Tuning a helical minibinder against a bacterial HMA domain

The target is a bacterial protein containing an HMA (heavy-metal-associated) domain. The site was a largely helical surface, including a long stretch toward the C-terminal end, and the binder was a 67-residue design of two helices joined by a loop.

Target sequence: MTSYFEVAVENIKCGGCANSIKTKLLSNPEIHQVEVDIEAGLVKITADLAQKSSVVAALAQMGYPEVGSVEGLKSVGAKAKSFVSCAIGRMSEDKDSGDKA

Starting binder: SKKDIEKEVDKIVDEIMKEVKEYIDEQAALMLKNGKLKKKLTKKKKKKILKMVKKMIRKEILKILLN

Backbone model:
Amino acid sequence: MTSYFEVAVENIKCGGCANSIKTKLLSNPEIHQVEVDIEAGLVKITADLAQKSSVVAALAQMGYPEVGSVEGLKSVGAKAKSFVSCAIGRMSEDKDSGDKA
Amino acid sequence: SKKDIEKEVDKIVDEIMKEVKEYIDEQAALMLKNGKLKKKLTKKKKKKILKMVKKMIRKEILKILLN
Repeated sequence: MTSYFEVAVENIKCGGCANSIKTKLLSNPEIHQVEVDIEAGLVKITADLAQKSSVVAALAQMGYPEVGSVEGLKSVGAKAKSFVSCAIGRMSEDKDSGDKA
Repeated sequence: SKKDIEKEVDKIVDEIMKEVKEYIDEQAALMLKNGKLKKKLTKKKKKKILKMVKKMIRKEILKILLN
């Protein structure tokens, strides 16, 4: 049955991060709706509750581990992934050309 | 010792960067698919991002080892 649940995660920093989360999670047809509250660090999911563990795992793989689930060096890996997501958006917006002849 | 700490930091950084290098390609593809990235990420921009990430994770690892 479809339920509503929230996952509190680390490292959400920007709208680009939020859209990446939505796109990745919604690529799973069993997930029906995703909303992201950037300020609260909450990912809000409409899906069968059985999907919660796979959602948490997917978020962790993207660099948004559940609060309190990682410490130390694993947290650094998650921060690196979140940083990459934001940096790609910023570098792509720069008018500075990355192409050279 | 100080040398041993720096070797451990470099080892950890290298391991994380292996994952980051795969992740940047996956994330860029995802962002192209969802319209947040209009053009494929250039090699120059990819290298710049990887350099920035490497500096950041090195600082974070040092914080952990010193704390």

Every structure and binding outcome here was predicted by computer, and none was measured.

1. With histidine in place of the binder's Tyr23, binding was predicted to be better than for the starting design. In the first helix, tyrosine had packed against the target's Met62, Lys81 and Val84 and hydrogen-bonded to Ser85 and the Met62 backbone. Histidine kept the packing but bonded to the Lys81 backbone instead, so the smaller polar ring may have fitted more comfortably. This variant became the current lead.

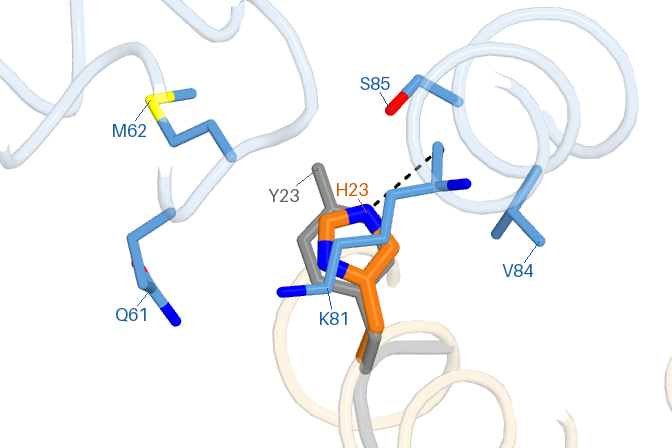
Histidine in place of Tyr23 near the target's Met62, Lys81, Val84 and Ser85, with the old side chain gray, the new one orange and target residues blue. Each close-up shows one of several predicted models, with close polar atoms joined by dashes; the text counts only contacts that most of the models share.

2. With aspartate in place of Glu26, computed binding came out about equal to the current lead. Glutamate had only grazed the target's Gln61, and the shorter acid made no lasting contact, so there was probably little to lose. The mutation was not kept.

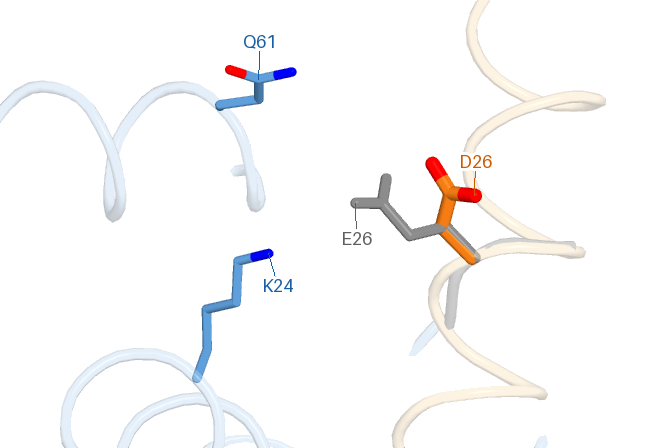
Aspartate in place of Glu26, with the target's Lys24 and Gln61.

3. Predicted binding strength with arginine in place of Lys45 seemed level with the current lead. This second-helix residue lost its hydrogen bond to the backbone of the target's Met91, while the binder's Val53 picked up the target's Val84. Either side chain left a positive charge against the target's Lys95, so any repulsion presumably remained. Lysine stayed.

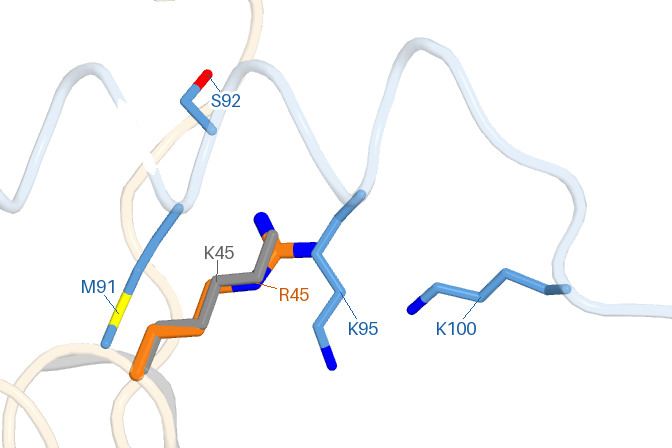
Arginine in place of Lys45, with the target's Met91, Ser92, Lys95 and Lys100.

4. With leucine in place of Glu19 and valine in place of Ile24, the binder appeared to match the current lead in the prediction. Leucine gave up a faint contact with the target's Lys81, and the shorter valine still reached the target's Val84 but no longer Ile88. The binder's Gln27 gained contact with that same Val84, perhaps compensating. Neither mutation was carried forward.

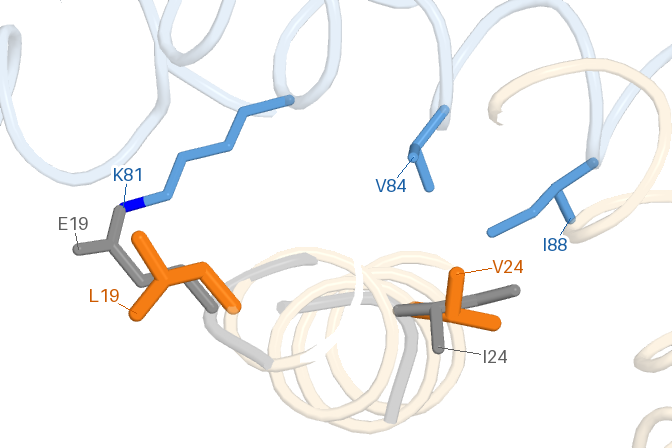
Leucine in place of Glu19 and valine in place of Ile24, with the target's Lys81, Val84 and Ile88.

5. When isoleucine went in place of Lys48, expected binding stayed put. Both residues rested against the target's Met91, suggesting that the hydrocarbon stem of lysine already supplied what this contact needed. The current lead was unchanged.

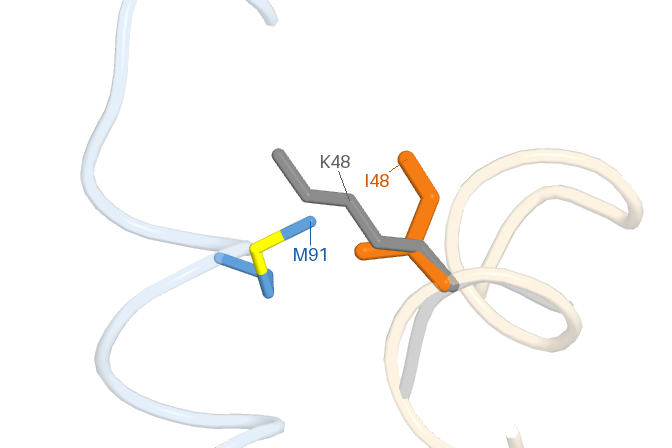
Isoleucine in place of Lys48, beside the target's Met91.

6. With leucine in place of Asn34 and methionine in place of Val53, predicted binding was comparable to the current lead. Leucine could not keep asparagine's hydrogen bond to the target's Thr23, while methionine covered the target's Ala80 and Phe83 as valine had. Elsewhere, the binder's Glu19 and Met31 gained contacts and its Ile24 and Gln27 lost some, possibly an even trade. Both mutations were dropped.

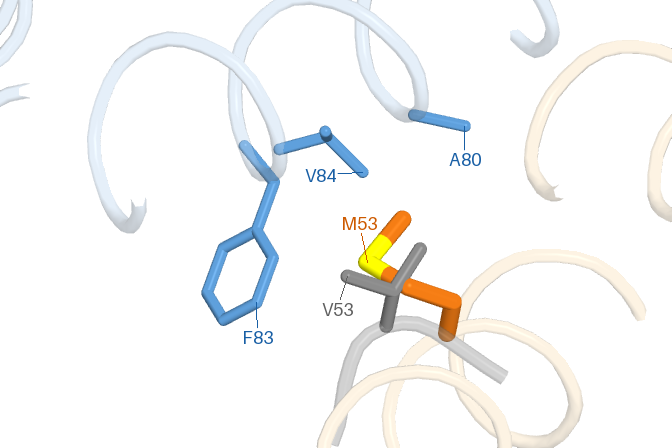
Methionine in place of Val53, with the target's Ala80, Phe83 and Val84.

7. With methionine in place of Ala28, modelled binding came out about the same as for the current lead. The longer side chain settled onto the target's Ile88, which alanine had only brushed, and the binder's Leu41 reached the target's Met91 and Ser92. Extra contact alone evidently did not guarantee a gain, and alanine was retained.

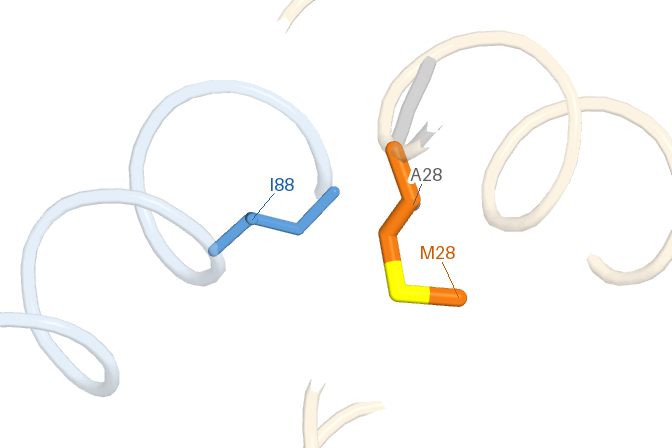
Methionine in place of Ala28, beside the target's Ile88.

8. Predicted binding with methionine in place of Leu41 and leucine in place of Ile57 was far stronger than for the current lead. In the loop, position 41 moved from the target's Ile88 to Met91, while position 57 stayed on the target's Val76 and Ala80. The binder's Glu19 formed a salt bridge with the target's Lys81, and Met31 reached the target's Ser20 and Thr23, although the binder's Ile24, Gln27 and Asn34 each lost an interaction.

Similar shifts had accompanied variant 6 without benefit, so they hardly explained the jump. The new hydrophobic shapes may have seated the binder better, but neither mutation could be credited alone. Both entered the current lead.

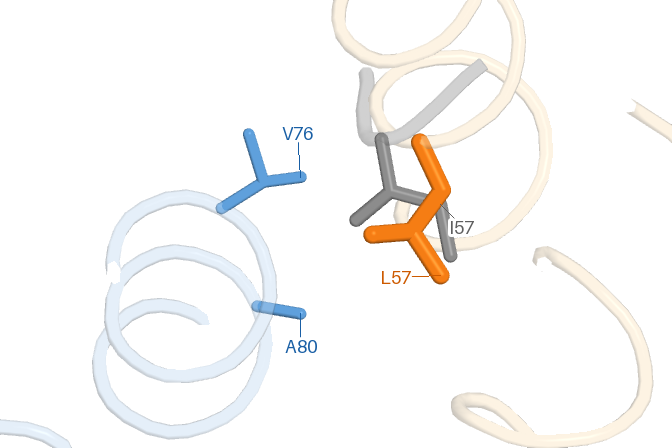
Leucine in place of Ile57, with the target's Val76 and Ala80.

9. With tyrosine in place of Leu30 and valine in place of Ile61, the binder was predicted to underperform the current lead badly. Leucine had lain against the target's Thr23 and Lys24, whereas tyrosine left Thr23 and hydrogen-bonded to the target's Ser27. Valine still touched the target's Leu73 with a smaller side chain, and the binder's Met31 lost the target's Ser20. Poorer packing at either mutated position could have been responsible, and both mutations were discarded.

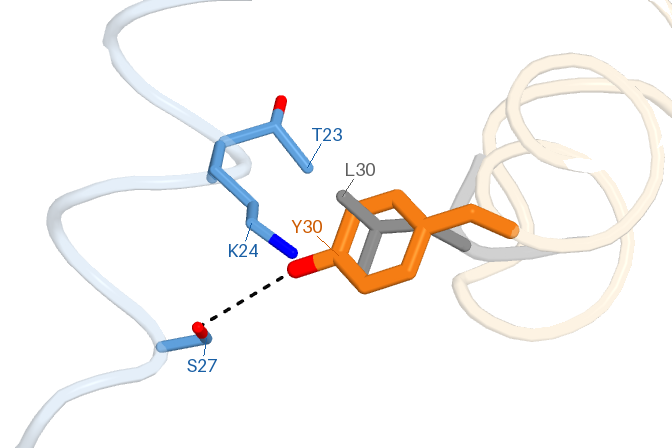
Tyrosine in place of Leu30, with the target's Thr23, Lys24 and Ser27.

10. When alanine went in place of Ile49, predicted binding fell sharply. Isoleucine had packed from the second helix onto the target's Phe83, which a lone methyl group could scarcely reach. The binder's Gln27 and Met31 also lost their hold on the target's Ser20, suggesting that bulk at position 49 helped support the wider interface. Isoleucine stayed.

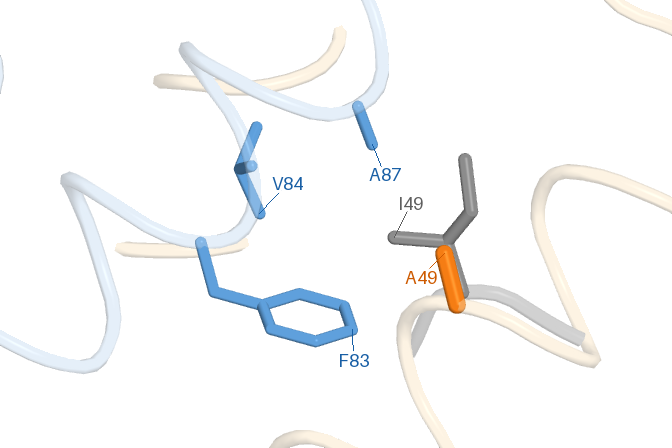
Alanine in place of Ile49, with the target's Phe83, Val84 and Ala87.

11. With methionine in place of Gln27, binding was expected to be better than for the current lead. Glutamine had hydrogen-bonded to the target's Ser20 and touched Ile88. Methionine gave up that bond but packed against the target's Ser20, Met62, Ser85 and Ile88, and the binder's Met31 gained the target's Ser92. A flexible nonpolar chain apparently filled this space better than an amide. This variant became the current lead.

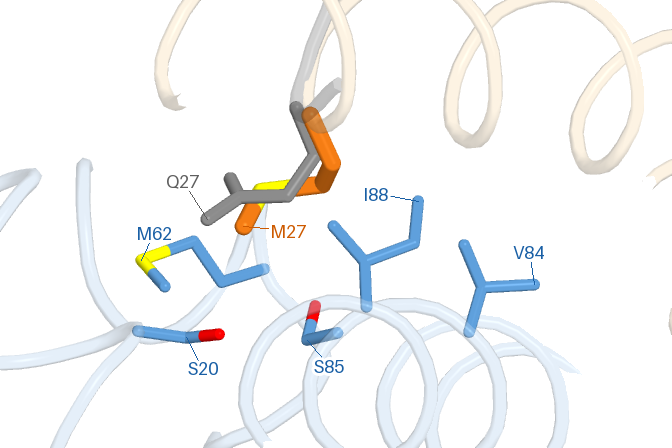
Methionine in place of Gln27, with the target's Ser20, Met62, Val84, Ser85 and Ile88.

12. With leucine in place of Ala28 and histidine in place of Met41, computed binding came out about equal to the current lead. Histidine left the target's Met91 and only skimmed Asp99, while leucine packed onto the target's Ile88. The binder's Ile24 also regained that isoleucine, and Lys36 hydrogen-bonded to the target's Asn19 and Thr23. Gains may have offset the loss, and neither mutation was kept.

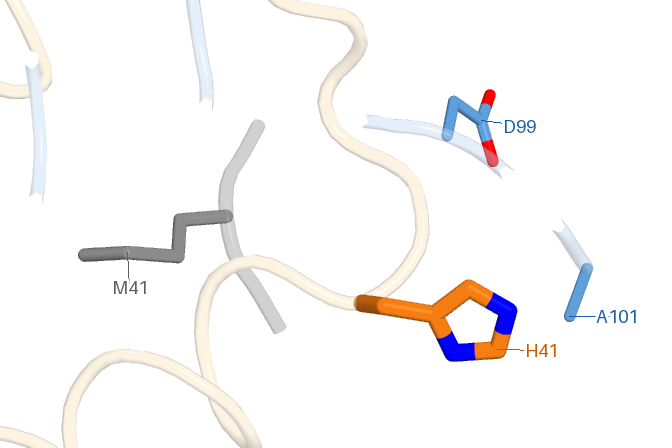
Histidine in place of Met41, with the old binder laid onto the new pose and the target's Asp99 and Ala101 drawn.

13. Predicted binding strength with glutamate in place of Leu30 was much lower than for the current lead. Glutamate made a salt bridge to the target's Lys24 and a hydrogen bond to Ser27, but leucine's packing on the target's Thr23 and Lys24 disappeared, and the binder's Met31 lost the target's Ser92. Polar bonds, which compete with water, probably could not replace that nonpolar cover. This also fitted the tyrosine in variant 9, and leucine was retained.

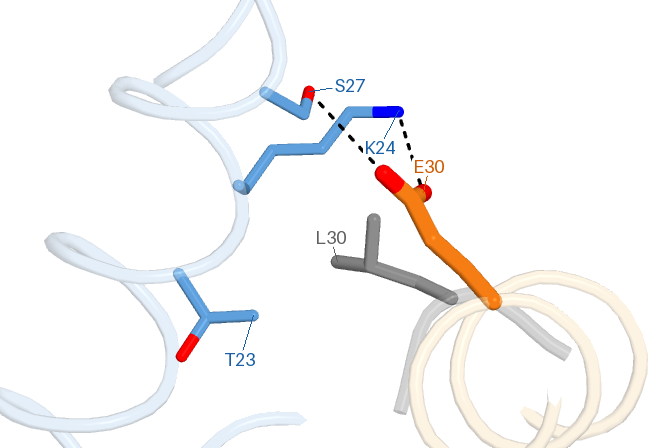
Glutamate in place of Leu30, with the target's Thr23, Lys24 and Ser27.

14. With arginine in place of Lys33, the binder appeared to match the current lead in modelled binding. Neither side chain made persistent contact with the target, and the charge was conserved, so little change would be expected. Lysine stayed.

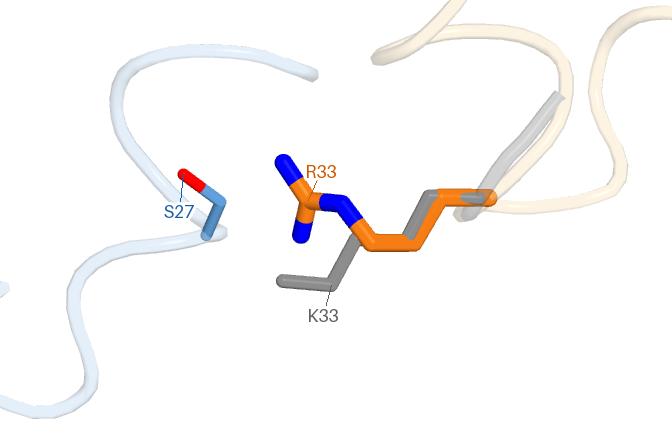
Arginine in place of Lys33, with the target's Ser27.

15. When threonine went in place of Val53 and valine in place of Ile64, predicted binding held steady. Threonine, similar in shape to valine, kept the target's Ala80 and Phe83, and the shortened residue 64 kept the target's Gly72 and Leu73. The binder's Ile49 shifted from the target's Phe83 to Ala87 while Met56 took up that ring, which may have preserved its cover. The pair was not adopted.

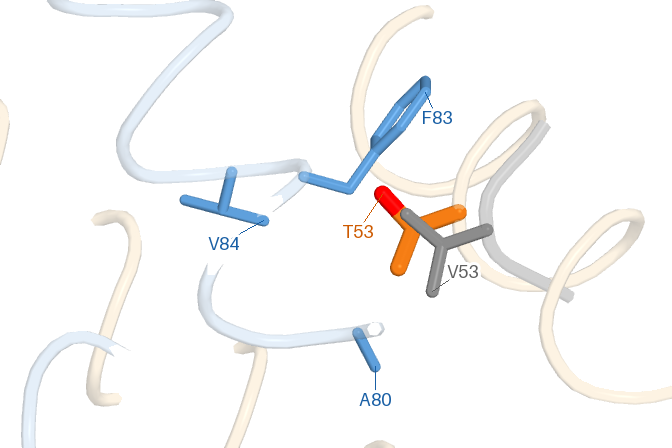
Threonine in place of Val53, with the target's Ala80, Phe83 and Val84.

16. With threonine in place of Lys36 and alanine in place of Ile61, predicted binding was far poorer than for the current lead. Loop position 36 touched the target only lightly either way, but alanine gave up isoleucine's firm packing on the target's Leu73. Other contacts shifted too, including loss of the target's Ser85 by the binder's Met27. Shrinking position 61 seemed the likelier cause, consistent with variant 9, though it was never changed alone. Both mutations were dropped.

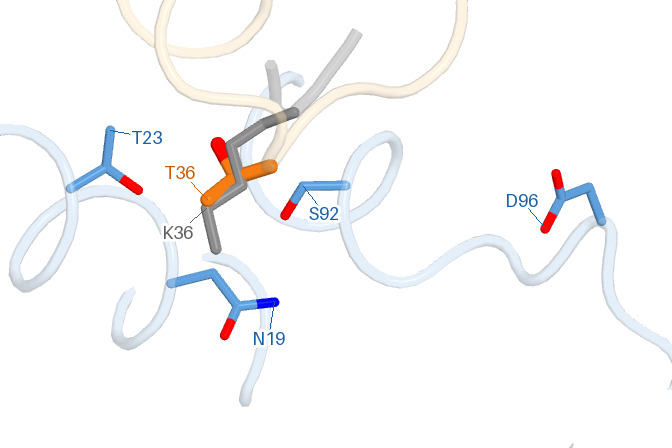
Threonine in place of Lys36, with the target's Asn19, Thr23, Ser92 and Asp96.

17. With tyrosine in place of Leu32, computed binding came out level with the current lead. Neither residue engaged the target, which probably explained the tolerance. The binder's Met27 lost the target's Ile88 and Met31 traded the target's Ser92 for Asn19, without apparent cost. The mutation was not kept.

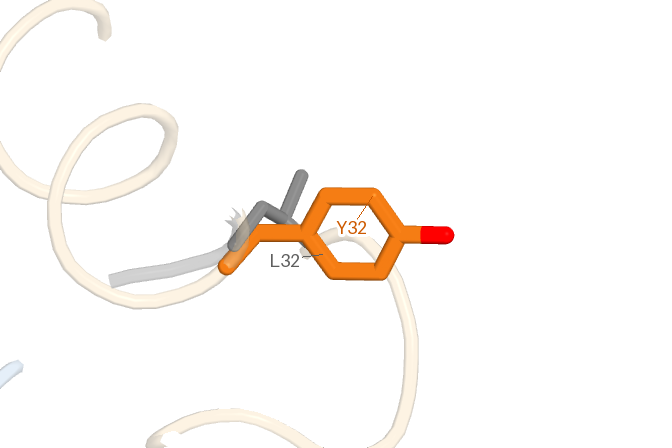
Tyrosine in place of Leu32, with no target residue close enough to be drawn.

The best design overall was variant 11, carrying His23, Met27, Met41 and Leu57. It was predicted to bind far better than the starting design, with a confidently modelled interface.

Final binder: SKKDIEKEVDKIVDEIMKEVKEHIDEMAALMLKNGKLKKKMTKKKKKKILKMVKKMLRKEILKILLN

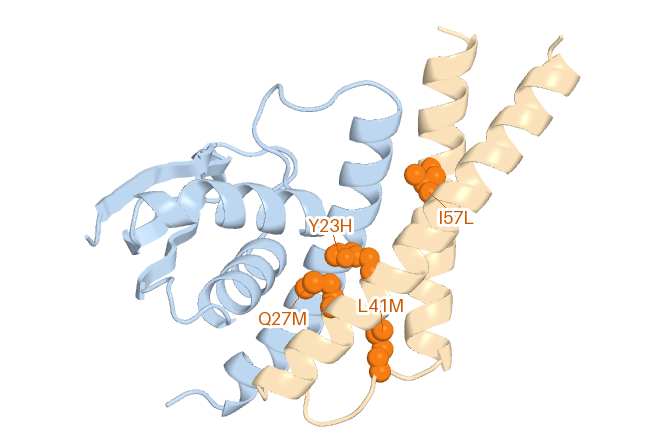
The final complex, with the target pale blue, the binder pale orange and the side chains that differ from the start as orange spheres.

For this target, the predictions favored broad nonpolar packing with a few polar anchors. On the binder's first helix, that meant histidine at 23 against the target's Met62, Lys81 and Val84, methionine at 27 spanning the target's Ser20 to Ile88, and leucine at 30 over the target's Thr23 and Lys24. In the loop and second helix, they favored Met41 and Leu57 as a pair, a bulky hydrophobe at 49 near the target's Phe83, and probably a full-sized isoleucine at 61 on the target's Leu73.

Binder positions 26, 28, 32, 33, 45 and 48 tolerated the mutations tried without a predicted gain. The predictions argued against trading Leu30's packing for polar bonds, cutting Ile49 down to alanine and, less certainly, shortening Ile61.